The starting design was an antibody Fv of 228 residues, modelled against a bacterial HicA family toxin from a type II toxin-antitoxin system.

Target sequence: MNRGDLERHLRKHGCQLAREGGRHSIGENTGNGKEAAVPRHNPVKRNTARSICNDLGIPVPPGF

Starting design: VH: EVQLVESGGGLVQPGRSLKLSCLASGSTFSNFAFKWIRQAPGKGLEWVASIYDDGSRIYYADTVKGRFTISRDNARNTLYLQMTSLRSEDTALYYCAASGTSGDGVLEAFWGPGTVVTVSS VL: EIVLTQSPTTMAASPGEKVTLNCLASSSVQIVTWYQQKSGASPKLWIYGTDNLASGVPNRFSGSGSGTSYSLAISSMEAEDVATYYCLHYSGYGRWTFGAGTKLELK

Modelled complex:
Amino acid sequence: MNRGDLERHLRKHGCQLAREGGRHSIGENTGNGKEAAVPRHNPVKRNTARSICNDLGIPVPPGF
Amino acid sequence: EVQLVESGGGLVQPGRSLKLSCLASGSTFSNFAFKWIRQAPGKGLEWVASIYDDGSRIYYADTVKGRFTISRDNARNTLYLQMTSLRSEDTALYYCAASGTSGDGVLEAFWGPGTVVTVSS
Amino acid sequence: EIVLTQSPTTMAASPGEKVTLNCLASSSVQIVTWYQQKSGASPKLWIYGTDNLASGVPNRFSGSGSGTSYSLAISSMEAEDVATYYCLHYSGYGRWTFGAGTKLELK
């Protein structure tokens, strides 16, 4: 999955990249406070993107 | 839907302590992040503290850090704010707020009516 | 730390007028959330993720912005829109920063 498309999907569901880690950014769901590590590299593997969405408590992207 | 009711506010002298409670009813309490937000008379909103998940992630505003303690009792559906070393600038209406995401990814937020804390000599 | 500056402090609008409320961040942010608070009432979530309307919010409301500049707009003012509107930024680790609010009044 394109990392930009993942970020757009996160923002659509009220999430943001709250702070930077070493090899990952920290995504945060601003509604429920859940967090997930988001890889800095592009592309993001489909299974990784699915895990991020599940950890943040948001729907997986269409077609997953 | 979640309904929130705060209690425990009152008039206290500076330097004293007060414990606020927020009773939640309706949907599952454990699925929501909870926050205390205060509003001084005639002023805007100020975030005080947040507690997420099972209580393992807790955050405080710099203005209250070290003096206030947020906690939750999921078995009793109750959120707490233990306030110590109270100051006149802590005078405010204290709101309890809950937030979470529905299964469709829609953000939901619920607020109580607030409880008044007055810190005065 | 991020400071949110809302302008104007107070605004009056006649029924049917377009209204725009501004929220300026001291440095770039990713999303802004808006709350509506009517006099004597608890705040209500109004707009989240910059441009998503909360449940029950009329579609005459919209949110927009990026970087440091964000806004809430009402395409046609109605009497029920009289309230104070707060913008909010989430600064990692669950921290919340509110703007000082814009009081919207009926002219």
């Amino acid at each position: 999955m394109n990392r930009g498309d993942l970020e757009r999907h996160l923002r659509k569901h009220g999430c943001q990249l709250a702070r930077e880690g070493g090899r990952h950014s920290i995504g945060e769901n601003t509604g429920n406070g859940k967090e997930a590590a988001v890889p800095r590299h592009n592309p993001v593997k489909r299974n990784t993107a699915r895990s991020i969405c599940n950890d943040l408590g948001i729907p997986v992207p269409p077609g997953f | 839907e979640v309904q929130l009711v705060e209690s425990g506010g009152g008039l206290v002298q500076p330097g004293r302590s007060l414990k606020l409670s927020c009773l939640a009813s309706g949907s599952t309490f454990s699925n929501f992040a909870f926050k205390w937000i205060r509003q001084a008379p005639g002023k805007g909103l100020e975030w005080v503290a947040s507690i997420y998940d099972d209580g393992s992630r807790i955050y405080y505003a710099d203005t209250v850090k070290g003096r206030f303690t947020i906690s939750r009792d999921n078995a009793r559906n109750t959120l707490y704010l233990q306030m110590t070393s109270l100051r006149s600038e802590d005078t405010a209406l204290y709101y309890c707020a809950a937030s979470g995401t529905s299964g469709d990814g829609v953000l939901e937020a619920f607020w109580g009516p607030g409880t008044v804390v007055t810190v005065s000599s | 730390e991020i400071v949110l500056t809302q302008s104007p402090t107070t605004m009056a609008a006649s029924p049917g007028e377009k209204v725009t409320l501004n929220c300026l961040a001291s440095s770039s942010v990713q999303i802004v959330t808006w709350y509506q608070q009517k006099s004597g009432a608890s705040p209500k979530l109004w707009i989240y993720g910059t441009d998503n309307l909360a449940s029950g919010v009329p579609n005459r409301f919209s949110g927009s912005g990026s970087g440091t500049s964000y806004s809430l707009a009402i395409s046609s003012m109605e009497a029920e829109d009289v309230a104070t509107y707060y913008c909010l930024h989430y600064s990692g680790y669950g921290r919340w920063t509110f703007g000082a609010g814009t009081k919207l009044e009926l002219k």

Every structure and binding effect described here, however plausible, was computed rather than measured. Residues are numbered sequentially along each chain, not by an antibody scheme, and the binder's are marked VH or VL.

VH sat mainly over the target's T30–N32 loop and its flanks. VH A33 and Y52 rested against target N32, VH D53 formed a salt bridge with target K34, and VH R57 hydrogen-bonded to the backbone of target G33. From CDR-H3, VH S99 and L107 met target G31, while VH T101 bonded to target N29. VL covered the end of a helix and the following strand, from target R11 to R19, with CDR-L3 also reaching target E28 and T30.

With VH L107I in place, predicted binding was much stronger than for the starting design. The leucine in CDR-H3 had lain against target G31, and isoleucine reached target G14 as well. Elsewhere, the backbone of VH G105 gained a hydrogen bond to target H13, and VH D53 lost its salt bridge. Glycines leave the main chain exposed, and a side chain that branches close to its own backbone may have fitted that surface better. This variant became the running best.

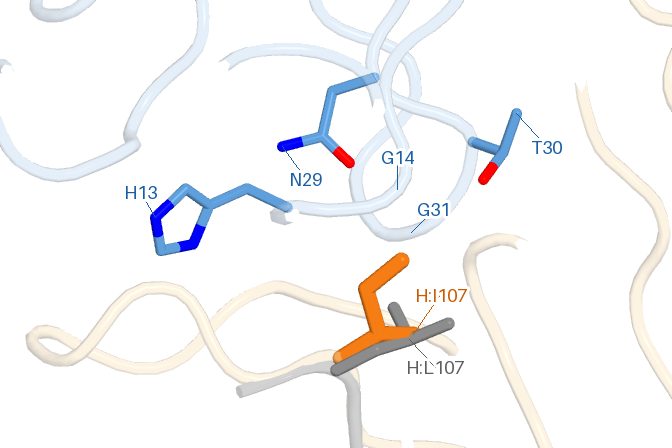
VH L107I beside target H13, G14 and G31, with the old side chain gray, the new one orange and target residues blue. Here and below, any dashes link polar atoms that lie close in one sampled model; the discussion ignores those that don't recur across predictions.

VH S99R + VL Y90F greatly weakened predicted binding. VH S99 had hydrogen-bonded to the backbone of target G31, while VL Y90, in CDR-L3, had leaned on target T30 and bonded through its backbone to target Q16. The variant could not be placed reliably on the target. Arginine may have been too large for the serine's space, but the two substitutions were not separated.

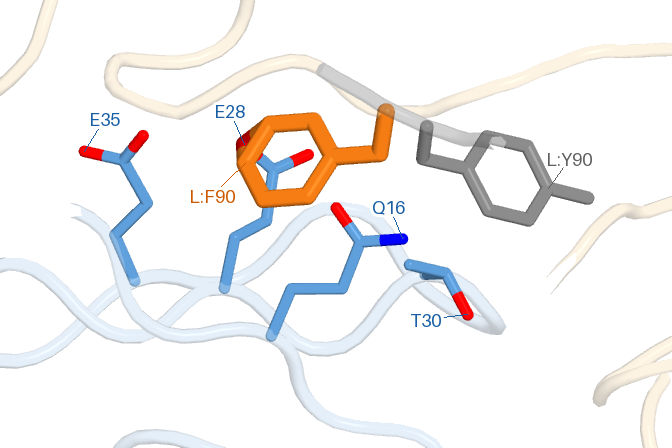
VL Y90F with target Q16, E28, T30 and E35.

Variant VL G49L was predicted to be sharply affinity-lowering. This CDR-L2 glycine had only grazed target R11 and G14, and with leucine no dependable binding arrangement emerged. Light contact need not mean spare room: the position may have needed glycine's small size or its backbone freedom.

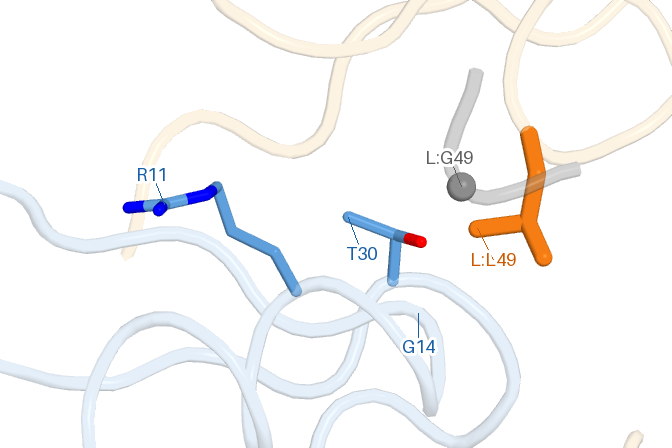
VL G49L near target R11, G14 and T30.

Edited by VH R57M + VL Y90S, the binder was expected to bind far less strongly. In the running best, VH R57 of CDR-H2 bonded to the backbone of target G33 and formed a salt bridge with target E35. Methionine's side chain can do neither, and serine offers target T30 much less surface than tyrosine. Either loss could have mattered, but the modelled complex was too uncertain to tell.

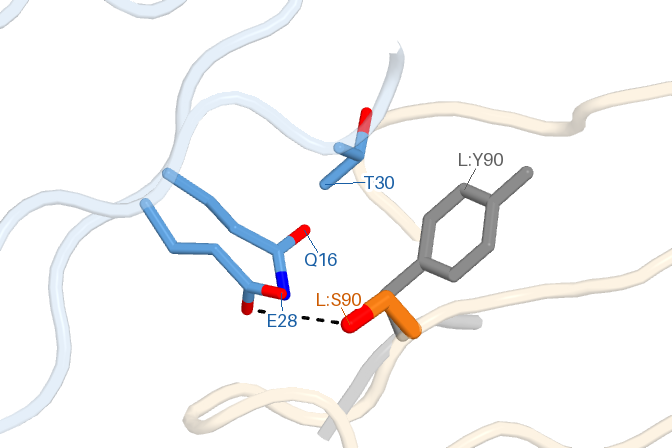
VL Y90S with target Q16, E28 and T30.

Under VH G105L, computed affinity went down steeply. The glycine had bonded to target H13 through its backbone, and the leucine variant had no trustworthy placement. A backbone bond can in principle survive substitution, so the cost may have come from added bulk or an altered CDR-H3 shape.

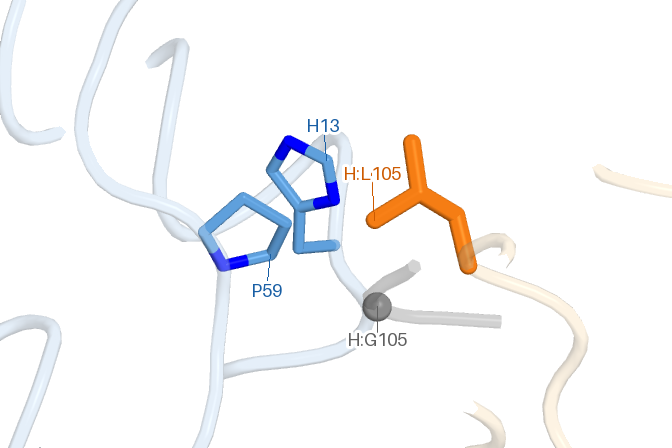
VH G105L near target H13 and P59.

The VH I107P change seemed to hurt predicted binding. Proline lay against target H13 instead of target G14 and G31. VL I31 also lost its contact with target G14, and VL N52 its hydrogen bond to the backbone of target K12. Proline restricts the main chain, and its effect apparently spread to the way VL sat.

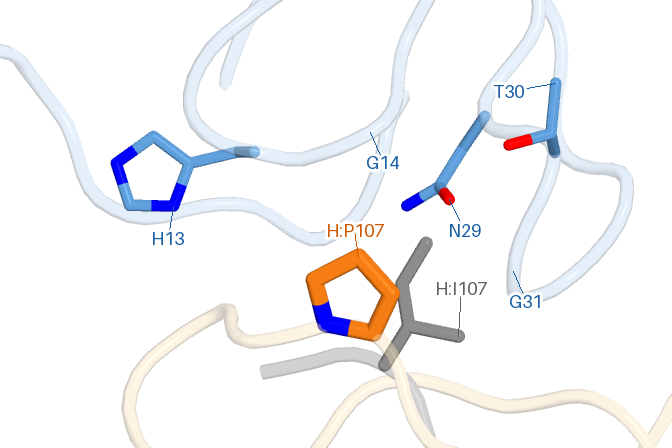
VH I107P with target H13, G14 and G31.

With VH G100S in place, modelled binding was about the same as for the running best. Serine kept this CDR-H3 position's backbone-to-backbone hydrogen bond with target G31, which needs no particular side chain. VL Y90 gained contact with target E28, while VH I107 lost contact with target G14. The substitution was tolerated but not carried forward.

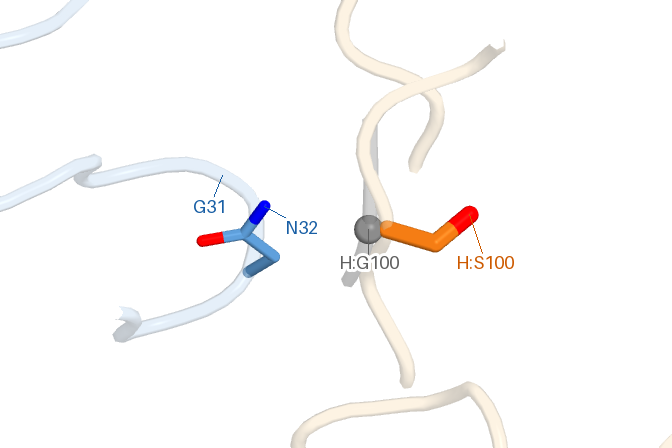
VH G100S beside target G31 and N32.

VL Q30E weakened predicted binding. The CDR-L1 glutamine had rested on target Q16 and L17 and bonded to the latter's backbone. Glutamate instead made a salt bridge with target R3, bonded to target S25 and touched target L17 and R19, while VL Y90 added contacts with target Q16 and E28. However, glutamate lacks glutamine's hydrogen-bond donor, and its charge lay close to target E7. The lost backbone bond and that repulsion may have outweighed the gains.

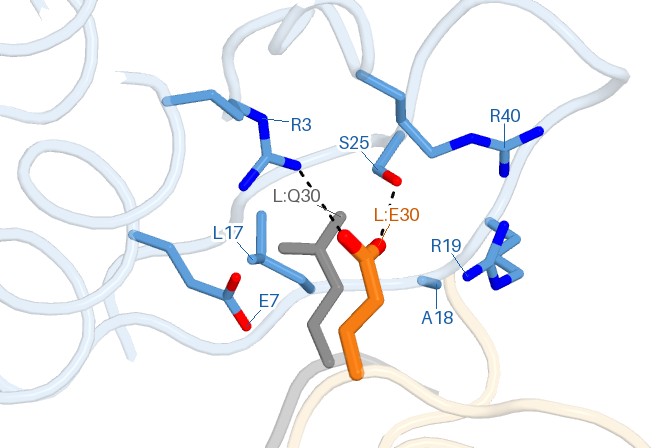
VL Q30E with target R3, E7, L17, R19 and S25, the old binder overlaid on the new pose.

Variant VL I31P + VL Y90F was computed to be strongly affinity-lowering. VL I31, in CDR-L1, had spanned target R11, G14, Q16 and T30. Proline might have shrunk that coverage or bent the loop, while phenylalanine removed the hydroxyl of VL Y90. No reliable complex was obtained, and neither substitution could be blamed alone.

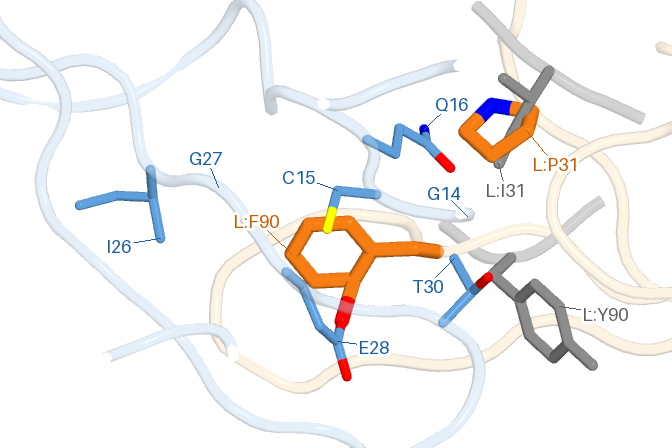
VL I31P + VL Y90F with target G14, Q16, E28 and T30.

Edited by VH G105R, the binder was predicted to bind less strongly. In place of glycine's backbone bond to target H13, arginine bonded to target N54 and the backbone of target I58, and lay along target G57 to P59. Meanwhile VH T101 lost its bond to target N29, VL I31 its contact with target Q16, and VL Y93 its packing against target R19. Accommodating the long side chain appeared to cost more at established sites than it earned at the new one.

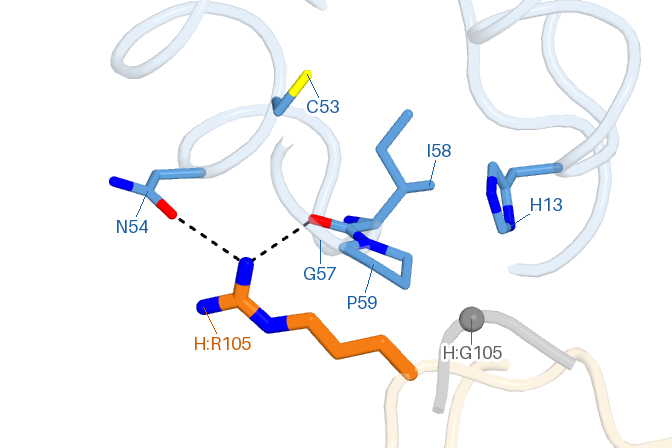
VH G105R with target H13, N54, G57, I58 and P59.

Under VH S99H + VH T101N, predicted affinity fell sharply. Histidine lost serine's bond to the backbone of target G31 and only brushed that loop. Asparagine traded threonine's bond to target N29 for bonds to target N32 and the backbone of target G57. VH G105 also lost its bond to target H13, and VH I107 its packing against target G14. CDR-H3 seemed to have been displaced, though either substitution could have been responsible.

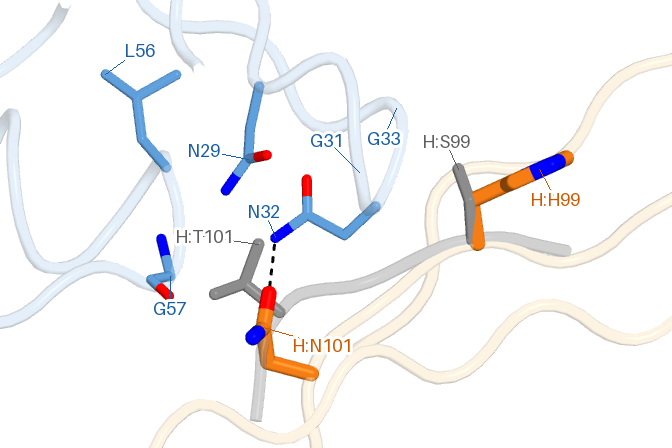
VH S99H + VH T101N with target N29, G31, N32 and G57, the old binder overlaid on the new pose.

The VH S99D change seemed to hurt predicted binding badly, and it left the binder's position unresolved. Serine's hydroxyl can donate a hydrogen bond, whereas charged aspartate cannot and is costly to bury. This single substitution suggested that the backbone of target G31 suited a small, neutral partner, consistent with the paired variants carrying arginine or histidine here.

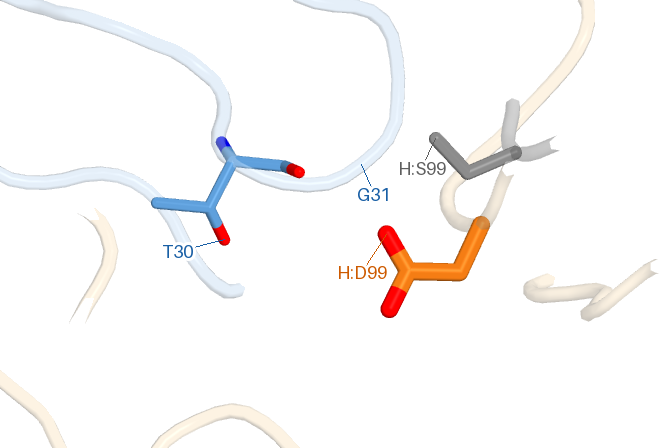
VH S99D near target T30 and G31, the variant overlaid on the earlier design's pose.

With VH A33L + VL N52T in place, predicted binding was stronger than for the running best. There, the CDR-H1 alanine had only skimmed target N32, whereas the longer leucine packed against it. In CDR-L2, threonine preserved asparagine's bond to the backbone of target K12. Framework residue VL Y48 gained contact with target H13, VL Y90 met target E28, and the backbone of VL G92 bonded to target R19. Better filling beside the target loop was a plausible contributor, but neither substitution was tested alone. Both joined VH L107I in the running best.

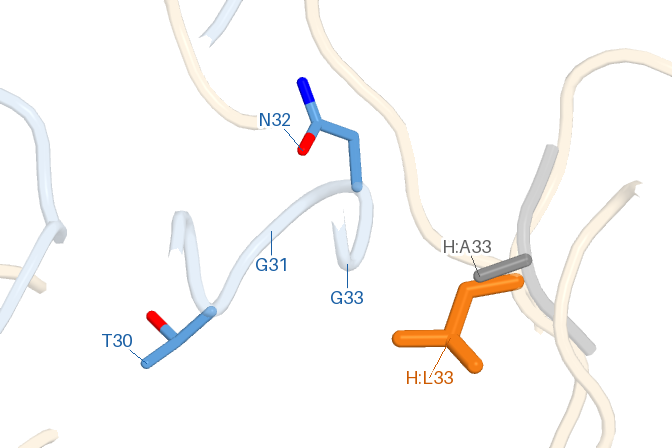
VH A33L beside target T30, G31, N32 and G33.

VH G105R + VH I107T greatly weakened modelled binding, with no credible placement on the target. The glycine had lightly touched target H13 and G57 to P59, and the isoleucine had covered target G31. Threonine keeps isoleucine's branching but is smaller and more polar. Arginine alone had been unfavorable in the earlier background, so threonine's share of the loss remained unclear.

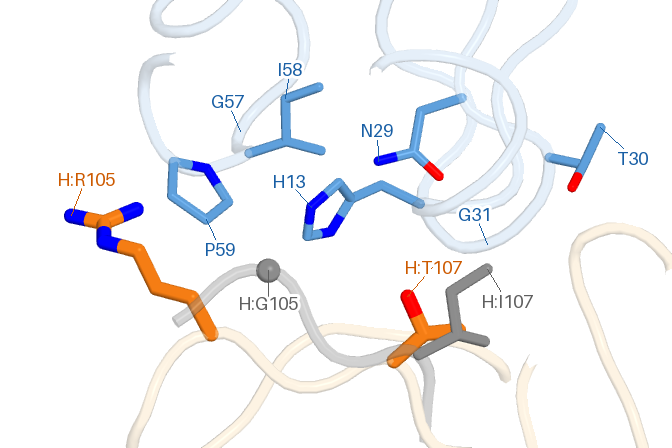
VH G105R + VH I107T with target H13, G31 and G57 to P59, the variant overlaid on the earlier design's pose.

Variant VL Y90H was predicted to be affinity-enhancing. Histidine retained the backbone bond to target Q16 and the packing against target T30, but gave up tyrosine's hydrogen bond and packing with target E28. The contacts therefore did not explain the gain. A smaller polar ring may simply have fitted more easily, though phenylalanine and serine, tried only alongside other substitutions, offered no clean comparison. VL Y90H was carried into the running best.

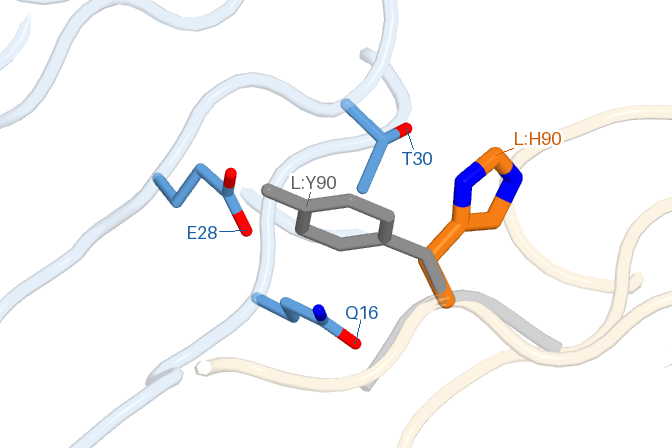
VL Y90H with target Q16, E28 and T30.

Edited by VH G105P, the binder was expected to bind much less strongly. Glycine still made only glancing contact with target H13 and G57 to P59, yet the proline variant could not be positioned with any certainty. Since leucine and arginine had also fared poorly, the loop probably depended on glycine's flexibility or its lack of a side chain.

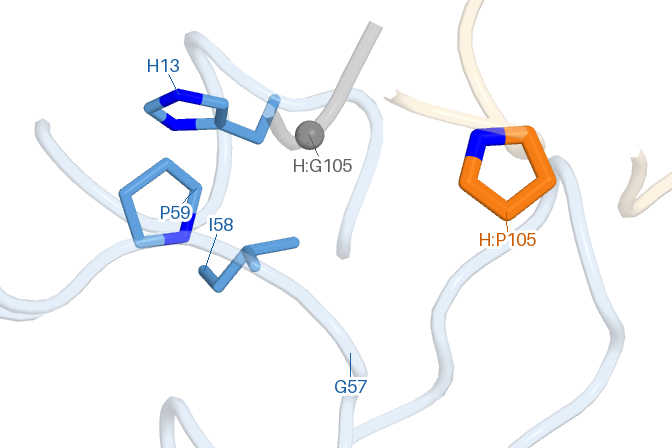
VH G105P with target H13, G57, I58 and P59, the variant overlaid on the earlier design's pose.

The best design overall was VH A33L + VH L107I + VL N52T + VL Y90H. It was predicted to bind far more strongly than the start, and its interface was modelled with confidence.

Final design: VH: EVQLVESGGGLVQPGRSLKLSCLASGSTFSNFLFKWIRQAPGKGLEWVASIYDDGSRIYYADTVKGRFTISRDNARNTLYLQMTSLRSEDTALYYCAASGTSGDGVIEAFWGPGTVVTVSS VL: EIVLTQSPTTMAASPGEKVTLNCLASSSVQIVTWYQQKSGASPKLWIYGTDTLASGVPNRFSGSGSGTSYSLAISSMEAEDVATYYCLHHSGYGRWTFGAGTKLELK

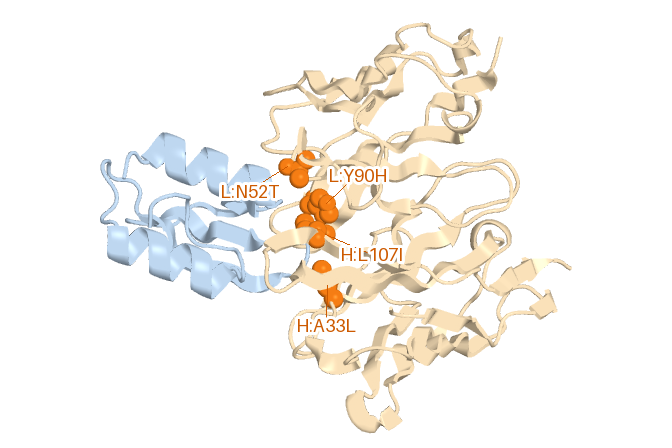
The whole final complex, with the target pale blue, the binder pale orange and the side chains that differ from the start as orange spheres.

The predictions favored a close fit around the target's T30–N32 loop, together with hydrogen bonds to exposed backbone. In VH, that meant a small neutral serine at 99 and a branched hydrophobic isoleucine at 107 against target G31, with glycine or serine at 100 and glycine at 105. The favored design also kept VH T101 bonded to target N29 and N32, VH Y52 bonded to target E28, and positively charged VH R57 paired with target E35. Leucine at VH 33, against target N32, was favored jointly with threonine at VL 52, bonded to the backbone of target K12.

Elsewhere in VL, the predictions preferred neutral glutamine at 30 for the backbone of target L17 and histidine at 90 against target T30, with VL I31, Y48 and Y93 supplying packing along the target's helix and strand. They disfavored charge, and probably bulk, at VH 99, every replacement tried for the glycines at VH 105 and VL 49, proline at VH 107, and negative charge at VL 30. Substitutions that preserved the established backbone contacts generally fared better than those that reached new target residues at their expense.